Client: The target is a transcription elongation factor GreA/GreB N-terminal domain-containing protein from the Microgenomates group.

Target sequence: MNKNVKQEKLKLWKKQQAELEEQLSLAMVKKGEAAQEGDLRENAKYQDAAEQADLLSARLNNIQKMIKELEQNG

Starting minibinder: SKRERKRLLIKIALQALQLIQRLFFRKLKKGGNSEEALKIIEEIDKLLDKIVSFEVEDEDDEDIDEEEEELEEIVSSAFSLAFSFFSQ

Modelled complex:
């Protein structure tokens, strides 16, 4: 792989990592707000927010692995 | 329920696309057809963004069915790319 292309992809993935971290933080805030409210609609919102946080966390882990492997093997 | 089914499908689609993306990433590191592999990795990034953006709250049954069809098409497209690329 061309070294310039590798560095460009690392930059893009690190930017995407930062965006996912922000999205995960917002999802965790929504999850906490939903957990404080006690009606049935808020319980569904809690489950949706928790699922969204899980999805974002899984994607973040995948990108972090790819970044780490690419940086380690030059 | 349809809502729970959609949540499960989104999880499965995310896991499947990430697995496929890592297969292309391994090919990229080994140095073969790396320009094509990188393009596909970028396409899968876009599909992953779409999958994560799907909402399930307060959707009616017709909206859920349409999004499930889109999820199936996304996963099918990713598997087709992998099959074509690695079978050559």
């Amino acid at each position: 792989m061309n070294k310039n292309v590798k560095q460009e992809k690392l930059k893009l993935w690190k930017k995407q990592q930062a965006e996912l971290e922000e999205q995960l933080s917002l999802a965790m805030v929504k999850k906490g707000e939903a957990a404080q409210e006690g009606d049935l609609r808020e319980n569904a919102k809690y489950q949706d927010a928790a699922e969204q946080a899980d999805l974002l966390s899984a994607r973040l882990n995948n990108i972090q692995k790819m970044i780490k492997e690419l940086e380690q093997n030059g | 329920s349809k809502r729970e089914r959609k949540r499960l499908l989104i999880k499965i689609a995310l896991q499947a696309l990430q697995l496929i993306q890592r297969l292309f990433f391994r090919k990229l590191k080994k140095g073969g057809n790396s320009e094509e592999a990188l393009k596909i990795i970028e396409e899968i990034d876009k599909l992953l963004d779409k999958i994560v953006s799907f909402e399930v709250e307060d959707e009616d049954d017709e909206d859920i069915d349409e999004e499930e069809e889109e999820l199936e098409e996304i996963v099918s497209s990713a598997f087709s790319l992998a099959f074509s690329f690695f079978s050559q």

Consultant: All structures and binding outcomes here are computed rather than measured.

Client: The first round changes Lys11 to Arg and Lys29 to Ile, in the binder's first helix. What happens?

Consultant: Computed binding goes up, making this the running best. Arg11 keeps the salt bridge to target Glu51 and adds one to Asp54, plausibly because its broad charged tip spans both. Ile29 retains contact with target Asn73 and adds hydrophobic Leu70. Either could explain the gain.

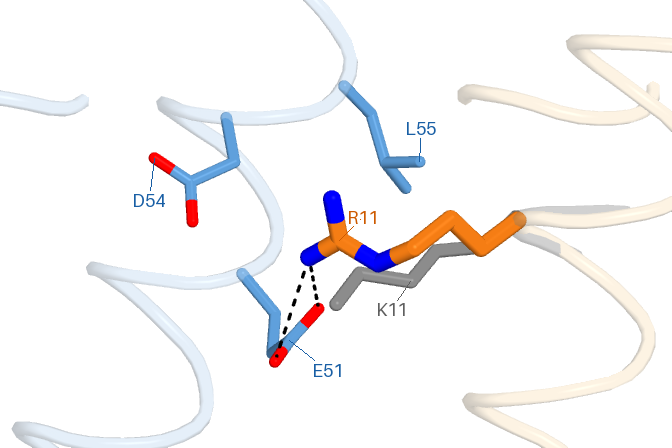
Lys11 to Arg near target Glu51, Asp54 and Leu55, with the old side chain gray, the new orange and target residues blue. Dashes in these pictures mark polar contacts in a single prediction; a bond that most other predictions lack is treated as absent in the text.

Client: What about Arg7 to Glu, Ile41 to Thr, Asp49 to Trp and Val52 to Gly?

Consultant: Predicted affinity is far lower, and no reliable pose emerges. The original residues bridged to target Asp48 and Arg59 and lay against Trp13 and Leu56. Removing both charge pairs and hydrophobic bulk probably costs too much.

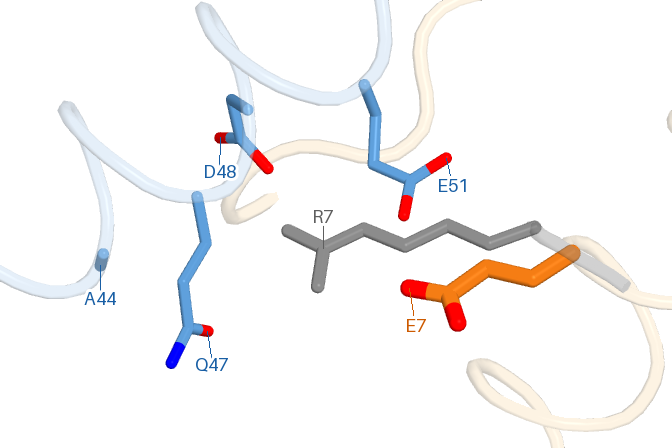
Arg7 to Glu, overlaid on the earlier pose, near target Gln47, Asp48 and Glu51.

Client: And Arg11 to Met, Asp45 to Ser, Val52 to Ala and Val56 to Met?

Consultant: The calculation disfavors them. Met11 touches target Asp54 and Leu55 but cannot form salt bridges. Ser45, in the second helix, gives up target Lys9, Trp13 and Arg59. Ala52 trades target Leu56 for Arg59, while the loop's Met56 only grazes Gln52. No single cause stands out.

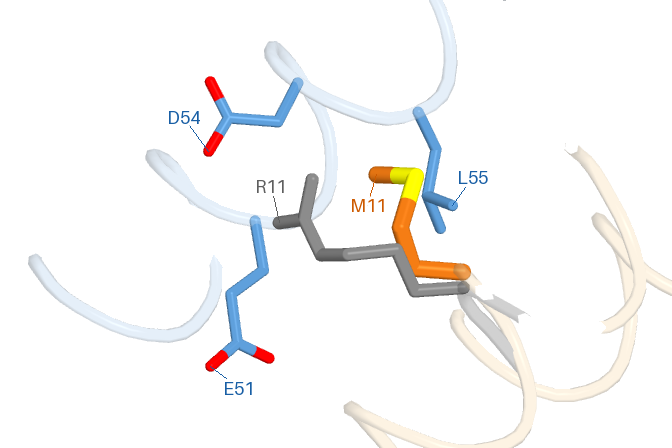
Arg11 to Met near target Glu51, Asp54 and Leu55.

Client: Suppose Arg11 returns to Lys, with Phe25 to Ile?

Consultant: Computed binding goes down. Lys11 loses target Asp54. Phe25, in the first helix, lies against target Trp13, Met66, Glu69 and Leu70, and the smaller Ile no longer reaches Leu70. Both losses may count.

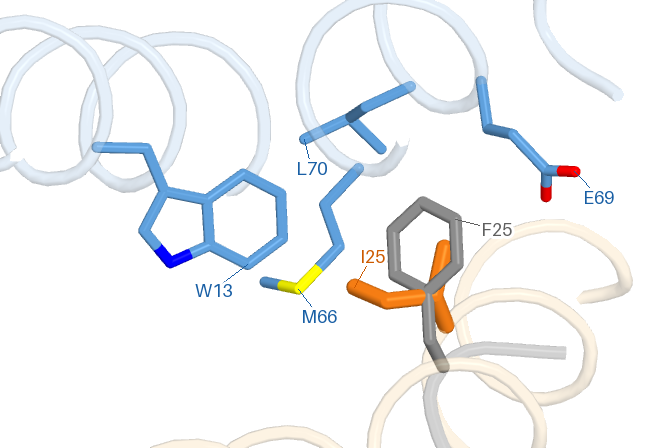
Phe25 to Ile among target Trp13, Met66, Glu69 and Leu70.

Client: How do Arg3 to Asn and Leu48 to Ile fare?

Consultant: Predicted affinity is about level, so the running best stays. Ile48 rests against target Arg59 as Leu did. Salt bridges from binder positions 3 and 45 to target Asp48 and Arg59 disappear, perhaps offset by new first-helix contacts.

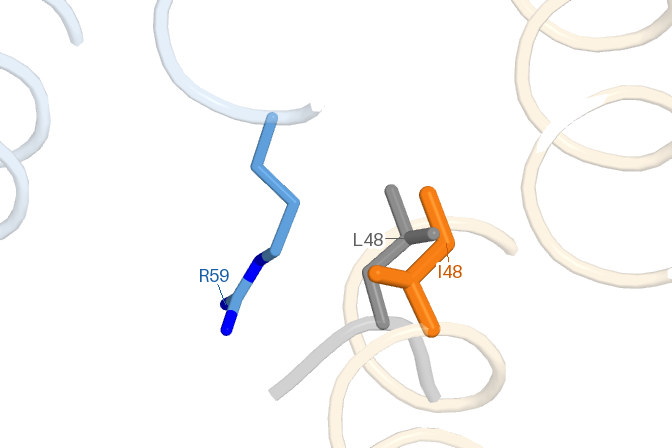
Leu48 to Ile beside target Arg59.

Client: What do Gln18 to Ala and Leu28 to Ile do?

Consultant: Computed binding falls sharply. Ile28 still meets target Met1, but Ala18 hardly reaches Asn62, where Gln rested, and binder Ile41 loses target Trp13. A gap midway along the first helix is a plausible cause, though not an isolated one.

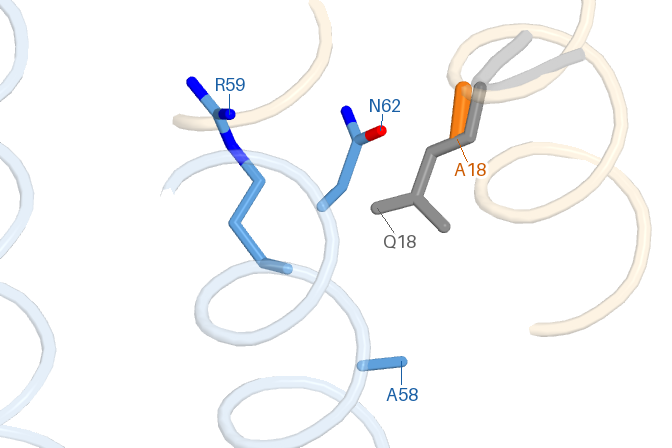
Gln18 to Ala near target Ala58, Arg59 and Asn62.

Client: Next, Ser34 to Glu and Asp45 to Asn, in the second helix?

Consultant: These are favored by the calculation and carried forward. Where Ser had no lasting contact, the longer Glu34 hydrogen-bonds to the backbone of target Met1. Neutral Asn45 exchanges salt bridges with target Lys9 and Arg59 for a hydrogen bond to Gln16, so a charge there seems dispensable.

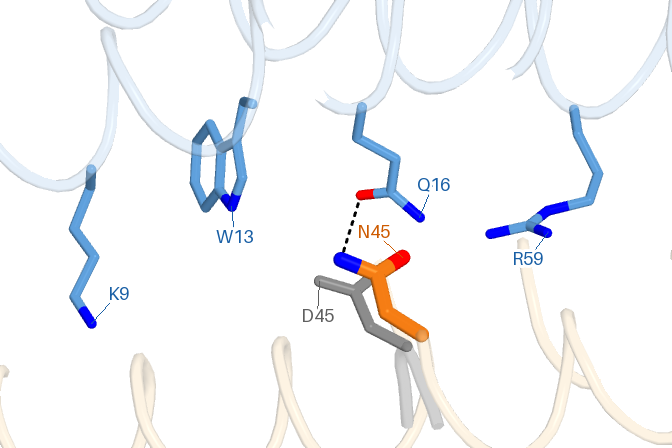
Asp45 to Asn near target Lys9, Trp13, Gln16 and Arg59.

Client: What of Arg7 to Lys, Gln18 to Leu, Leu19 to Lys and Val52 to Ile?

Consultant: Predicted affinity is higher, and all four join the running best. Lys7 pairs with target Asp48, where Arg had been hydrogen-bonding to Gln47. Leu18 extends its contact from target Asn62 to Ala58 and Arg59, and Ile52 covers Leu55 and Leu56. Position 19 stays off the interface. Better hydrophobic coverage may contribute.

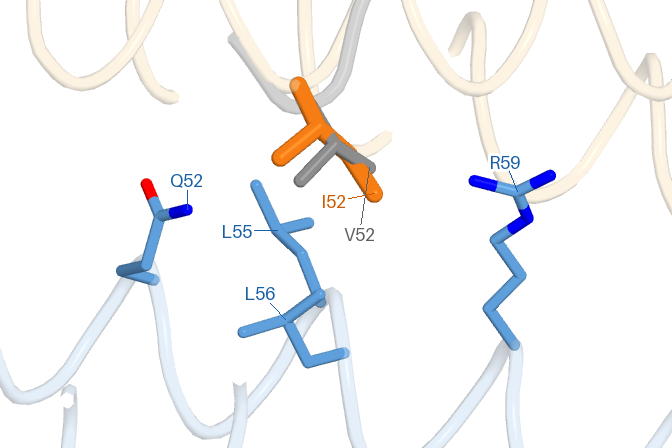
Val52 to Ile near target Gln52, Leu55, Leu56 and Arg59.

Client: And Ile10 to Gly with Val75 to Ile?

Consultant: Computed binding rises, so both are kept. Ile10 only brushed target Leu55, and neither Gly10 nor the third helix's Ile75 holds a contact. Binder Arg11 and Arg22 now lean on target Leu55 and Asn62, but the contacts don't clearly explain the gain.

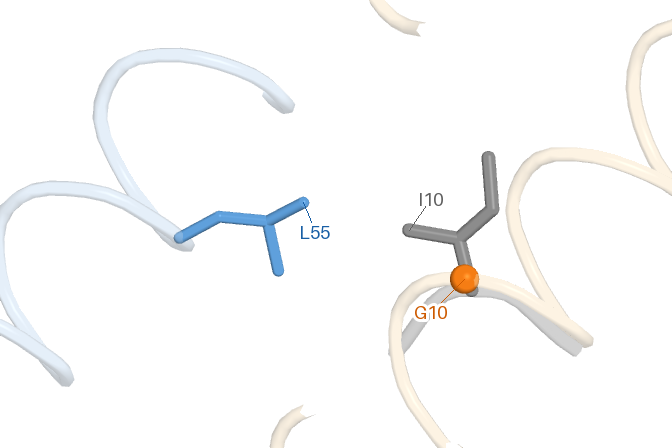
Ile10 to Gly near target Leu55.

Client: How about Asp61 to Glu and Ser80 to Glu?

Consultant: The calculation shows no real preference, and neither is adopted. Both sit in the third helix, without lasting target contact before or after.

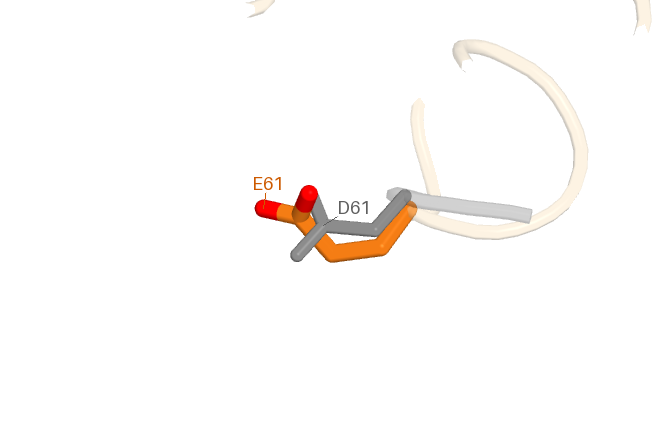
Asp61 to Glu, with no target residue close enough to draw.

Client: What follows from Phe25 to Leu and Ile40 to Ser?

Consultant: Predicted affinity is much lower. The pose shifts, and Leu25 holds none of the aromatic ring's contacts around target Trp13. Position 40 has no steady target contact, but Ser there might loosen the binder's own fold.

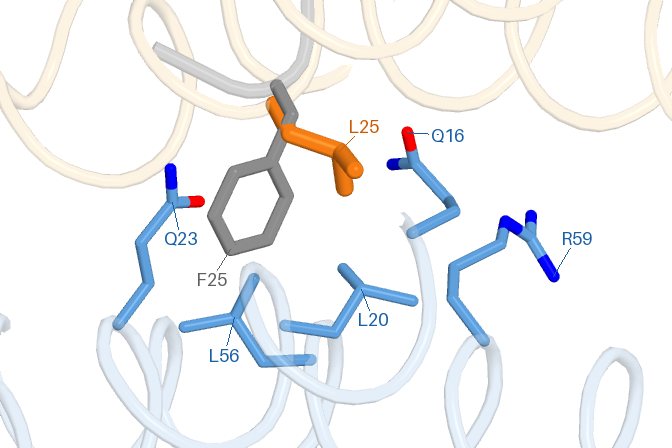
Phe25 to Leu, with the old binder overlaid on the new pose, near target Gln16, Leu20, Gln23, Leu56 and Arg59.

Client: And Asp61 to Glu paired with Glu67 to Val?

Consultant: Computed binding holds steady, as does the running best. These third-helix positions remain off the interface. Binder Leu38 and Glu42 lose target Trp13 without evident cost.

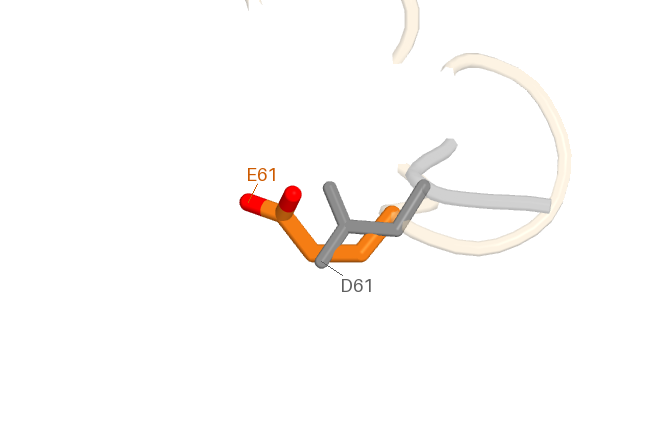
Asp61 to Glu, with no target residue within drawing range.

Client: What about Leu14 to Lys and Phe25 to His?

Consultant: The calculation strongly disfavors them and finds no trustworthy pose. Leu14 covered target Leu55, and Phe25 the patch around Trp13 and Met66. Those greasy surfaces probably suit neither a charge nor a polar ring.

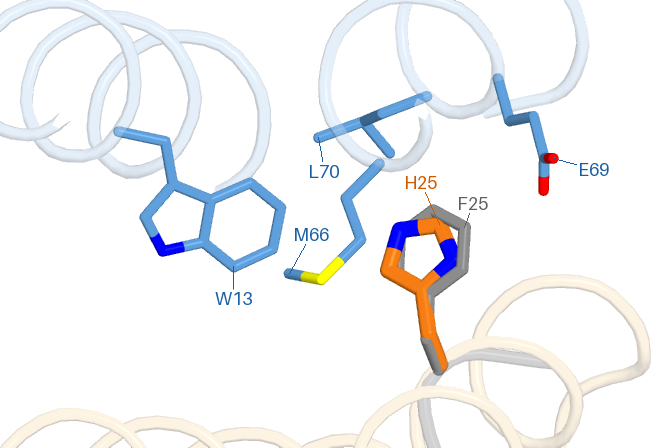
Phe25 to His, overlaid on the earlier pose, among target Trp13, Met66, Glu69 and Leu70.

Client: Then Glu4 to Lys and Asp60 to Glu?

Consultant: Predicted affinity barely moves, so they are left out. Neither position, in the first helix and a loop respectively, engages the target before or after.

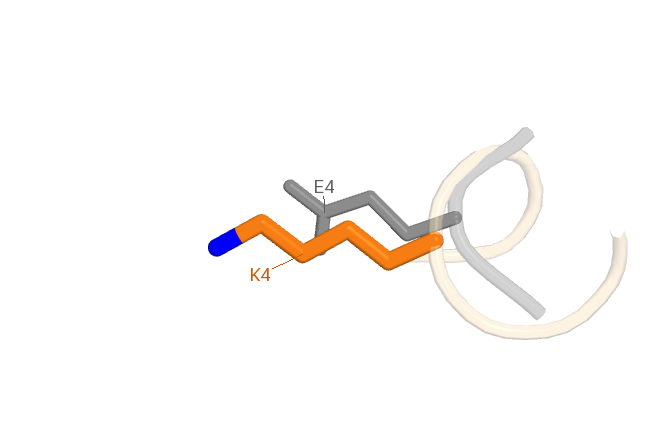
Glu4 to Lys, with no target residue near enough to show.

Client: How do Leu18 to Phe and Glu55 to Tyr compare?

Consultant: Computed binding drops. Phe18 touches the same residues as Leu. In the loop, Tyr55 removes a negative charge near target Asp48 and Glu51 and meets Gln52 and Leu55. However, binder Lys7 loses its salt bridge, and Arg11 and Arg22 lose packing, so the bulky rings may displace their neighbors.

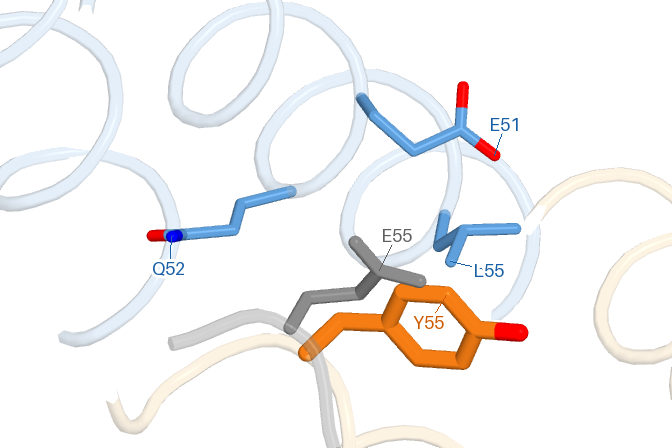
Glu55 to Tyr near target Glu51, Gln52 and Leu55.

Client: And Leu14 to Val with Gln21 to Arg?

Consultant: Predicted affinity is far lower, with no dependable pose. Val may be too short to cover target Leu55. Gln21 hydrogen-bonded to target Asn62 and lay against Met66, where a long charged side chain may not fit.

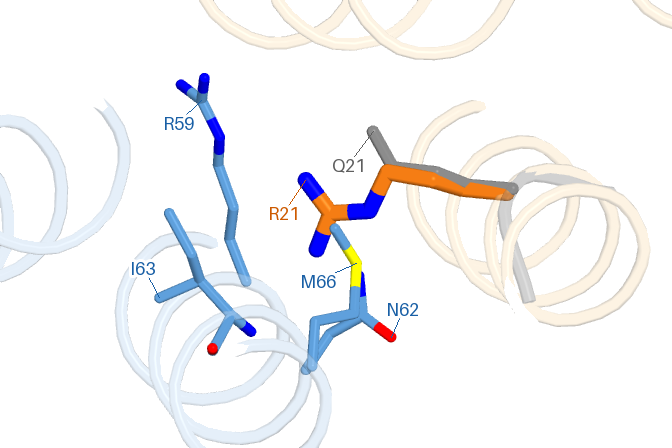
Gln21 to Arg, overlaid on the earlier pose, near target Arg59, Asn62, Ile63 and Met66.

Client: What happens with Gln21 to Leu and Glu57 to Lys?

Consultant: Computed binding goes down steeply. The binder docks differently, with Leu21 against target Met28 and Val29. The loop's Glu57 had only glancing contacts and Lys has none, so the lost hydrogen bond to target Asn62 is the likelier suspect.

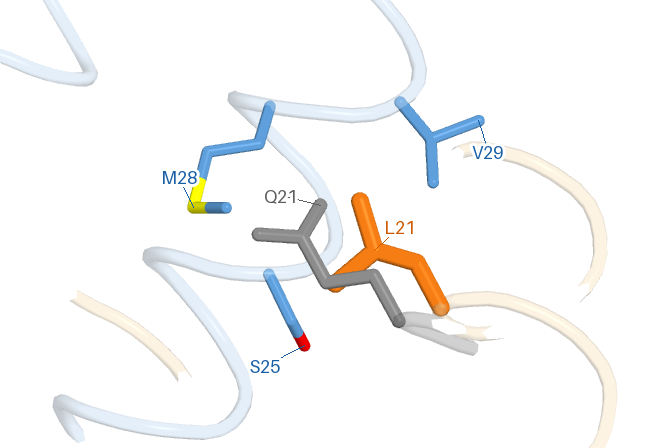
Gln21 to Leu, with the old binder overlaid on the new pose, near target Ser25, Met28 and Val29.

Client: What about Arg11 to Pro and Ile51 to Leu?

Consultant: The pair is heavily disfavored by the calculation. Pro11 forfeits the salt bridges to target Glu51 and Asp54 and, lacking a backbone NH, may distort the first helix. Leu51 loses only a faint touch on target Leu55.

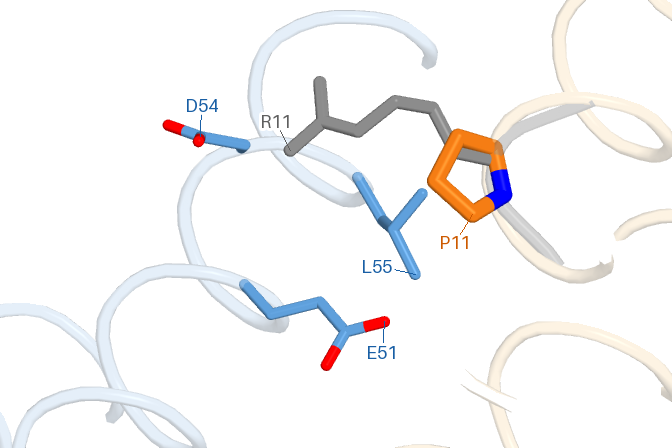
Arg11 to Pro near target Glu51, Asp54 and Leu55.

Client: And Leu28 to Ala with Leu38 to Ala?

Consultant: Predicted affinity falls a long way. Ala28 loses target Met1, while Ala38 loses Trp13 and scarcely reaches Lys9. Binder Ile29 and Glu34 also lose contacts, suggesting that the leucines support this end of the interface.

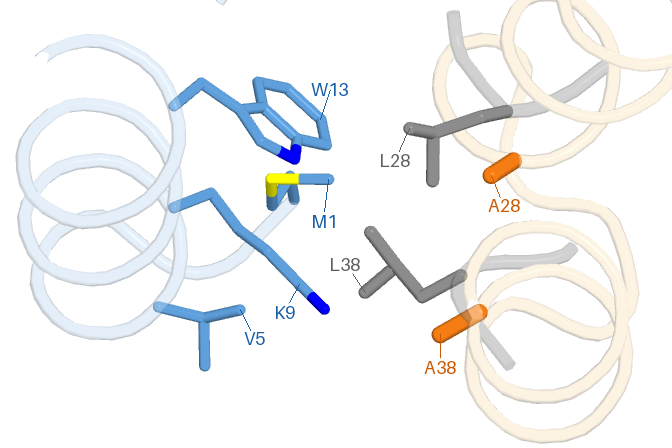
Leu28 to Ala and Leu38 to Ala near target Met1, Val5, Lys9 and Trp13.

Client: Which design is best overall, and what does this target want?

Consultant: The design from the round with Ile10 to Gly and Val75 to Ile. Its predicted affinity is far higher than the starting design's, and its modelled interface is confident.

Best design: SKRERKKLLGRIALQALLKIQRLFFRKLIKGGNEEEALKIIEEINKLLDKIISFEVEDEDDEDIDEEEEELEEIISSAFSLAFSFFSQ

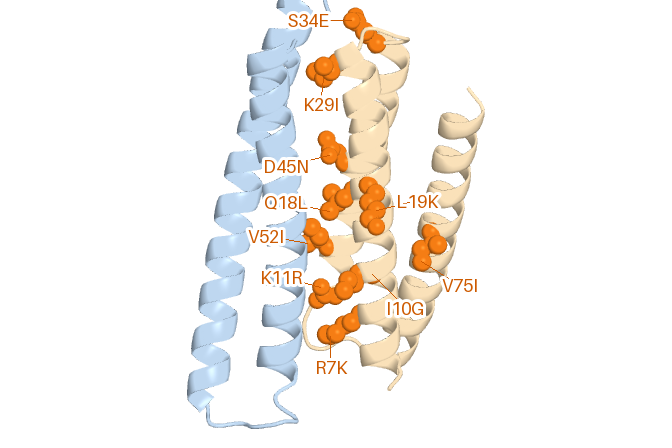
The final complex, with the target pale blue, the binder pale orange and side chains that differ from the start as orange spheres.

Consultant: The predictions favor an interface carried by the binder's first two helices, though changes always came in groups, so individual roles are inferred. They favor positive charge at binder positions 7 and 11, especially Arg11, facing target Asp48, Glu51 and Asp54. In the middle, they favor aliphatic Leu14, Leu18 and Ile52 over the target stretch from Leu55 to Asn62, with Gln21 hydrogen-bonding to Asn62.

Further along, they favor aromatic Phe25 against target Trp13, Met66 and Leu70, surrounded by the binder's hydrophobic Leu28, Ile29 and Leu38. Binder Glu34 and Asn45 supply hydrogen bonds to target Met1 and Gln16.

The predictions argue against shrinking these hydrophobic side chains, putting charged or polar ones at binder positions 14 and 25, replacing Gln21, placing proline at 11, or adding rings at 18 and 55 together.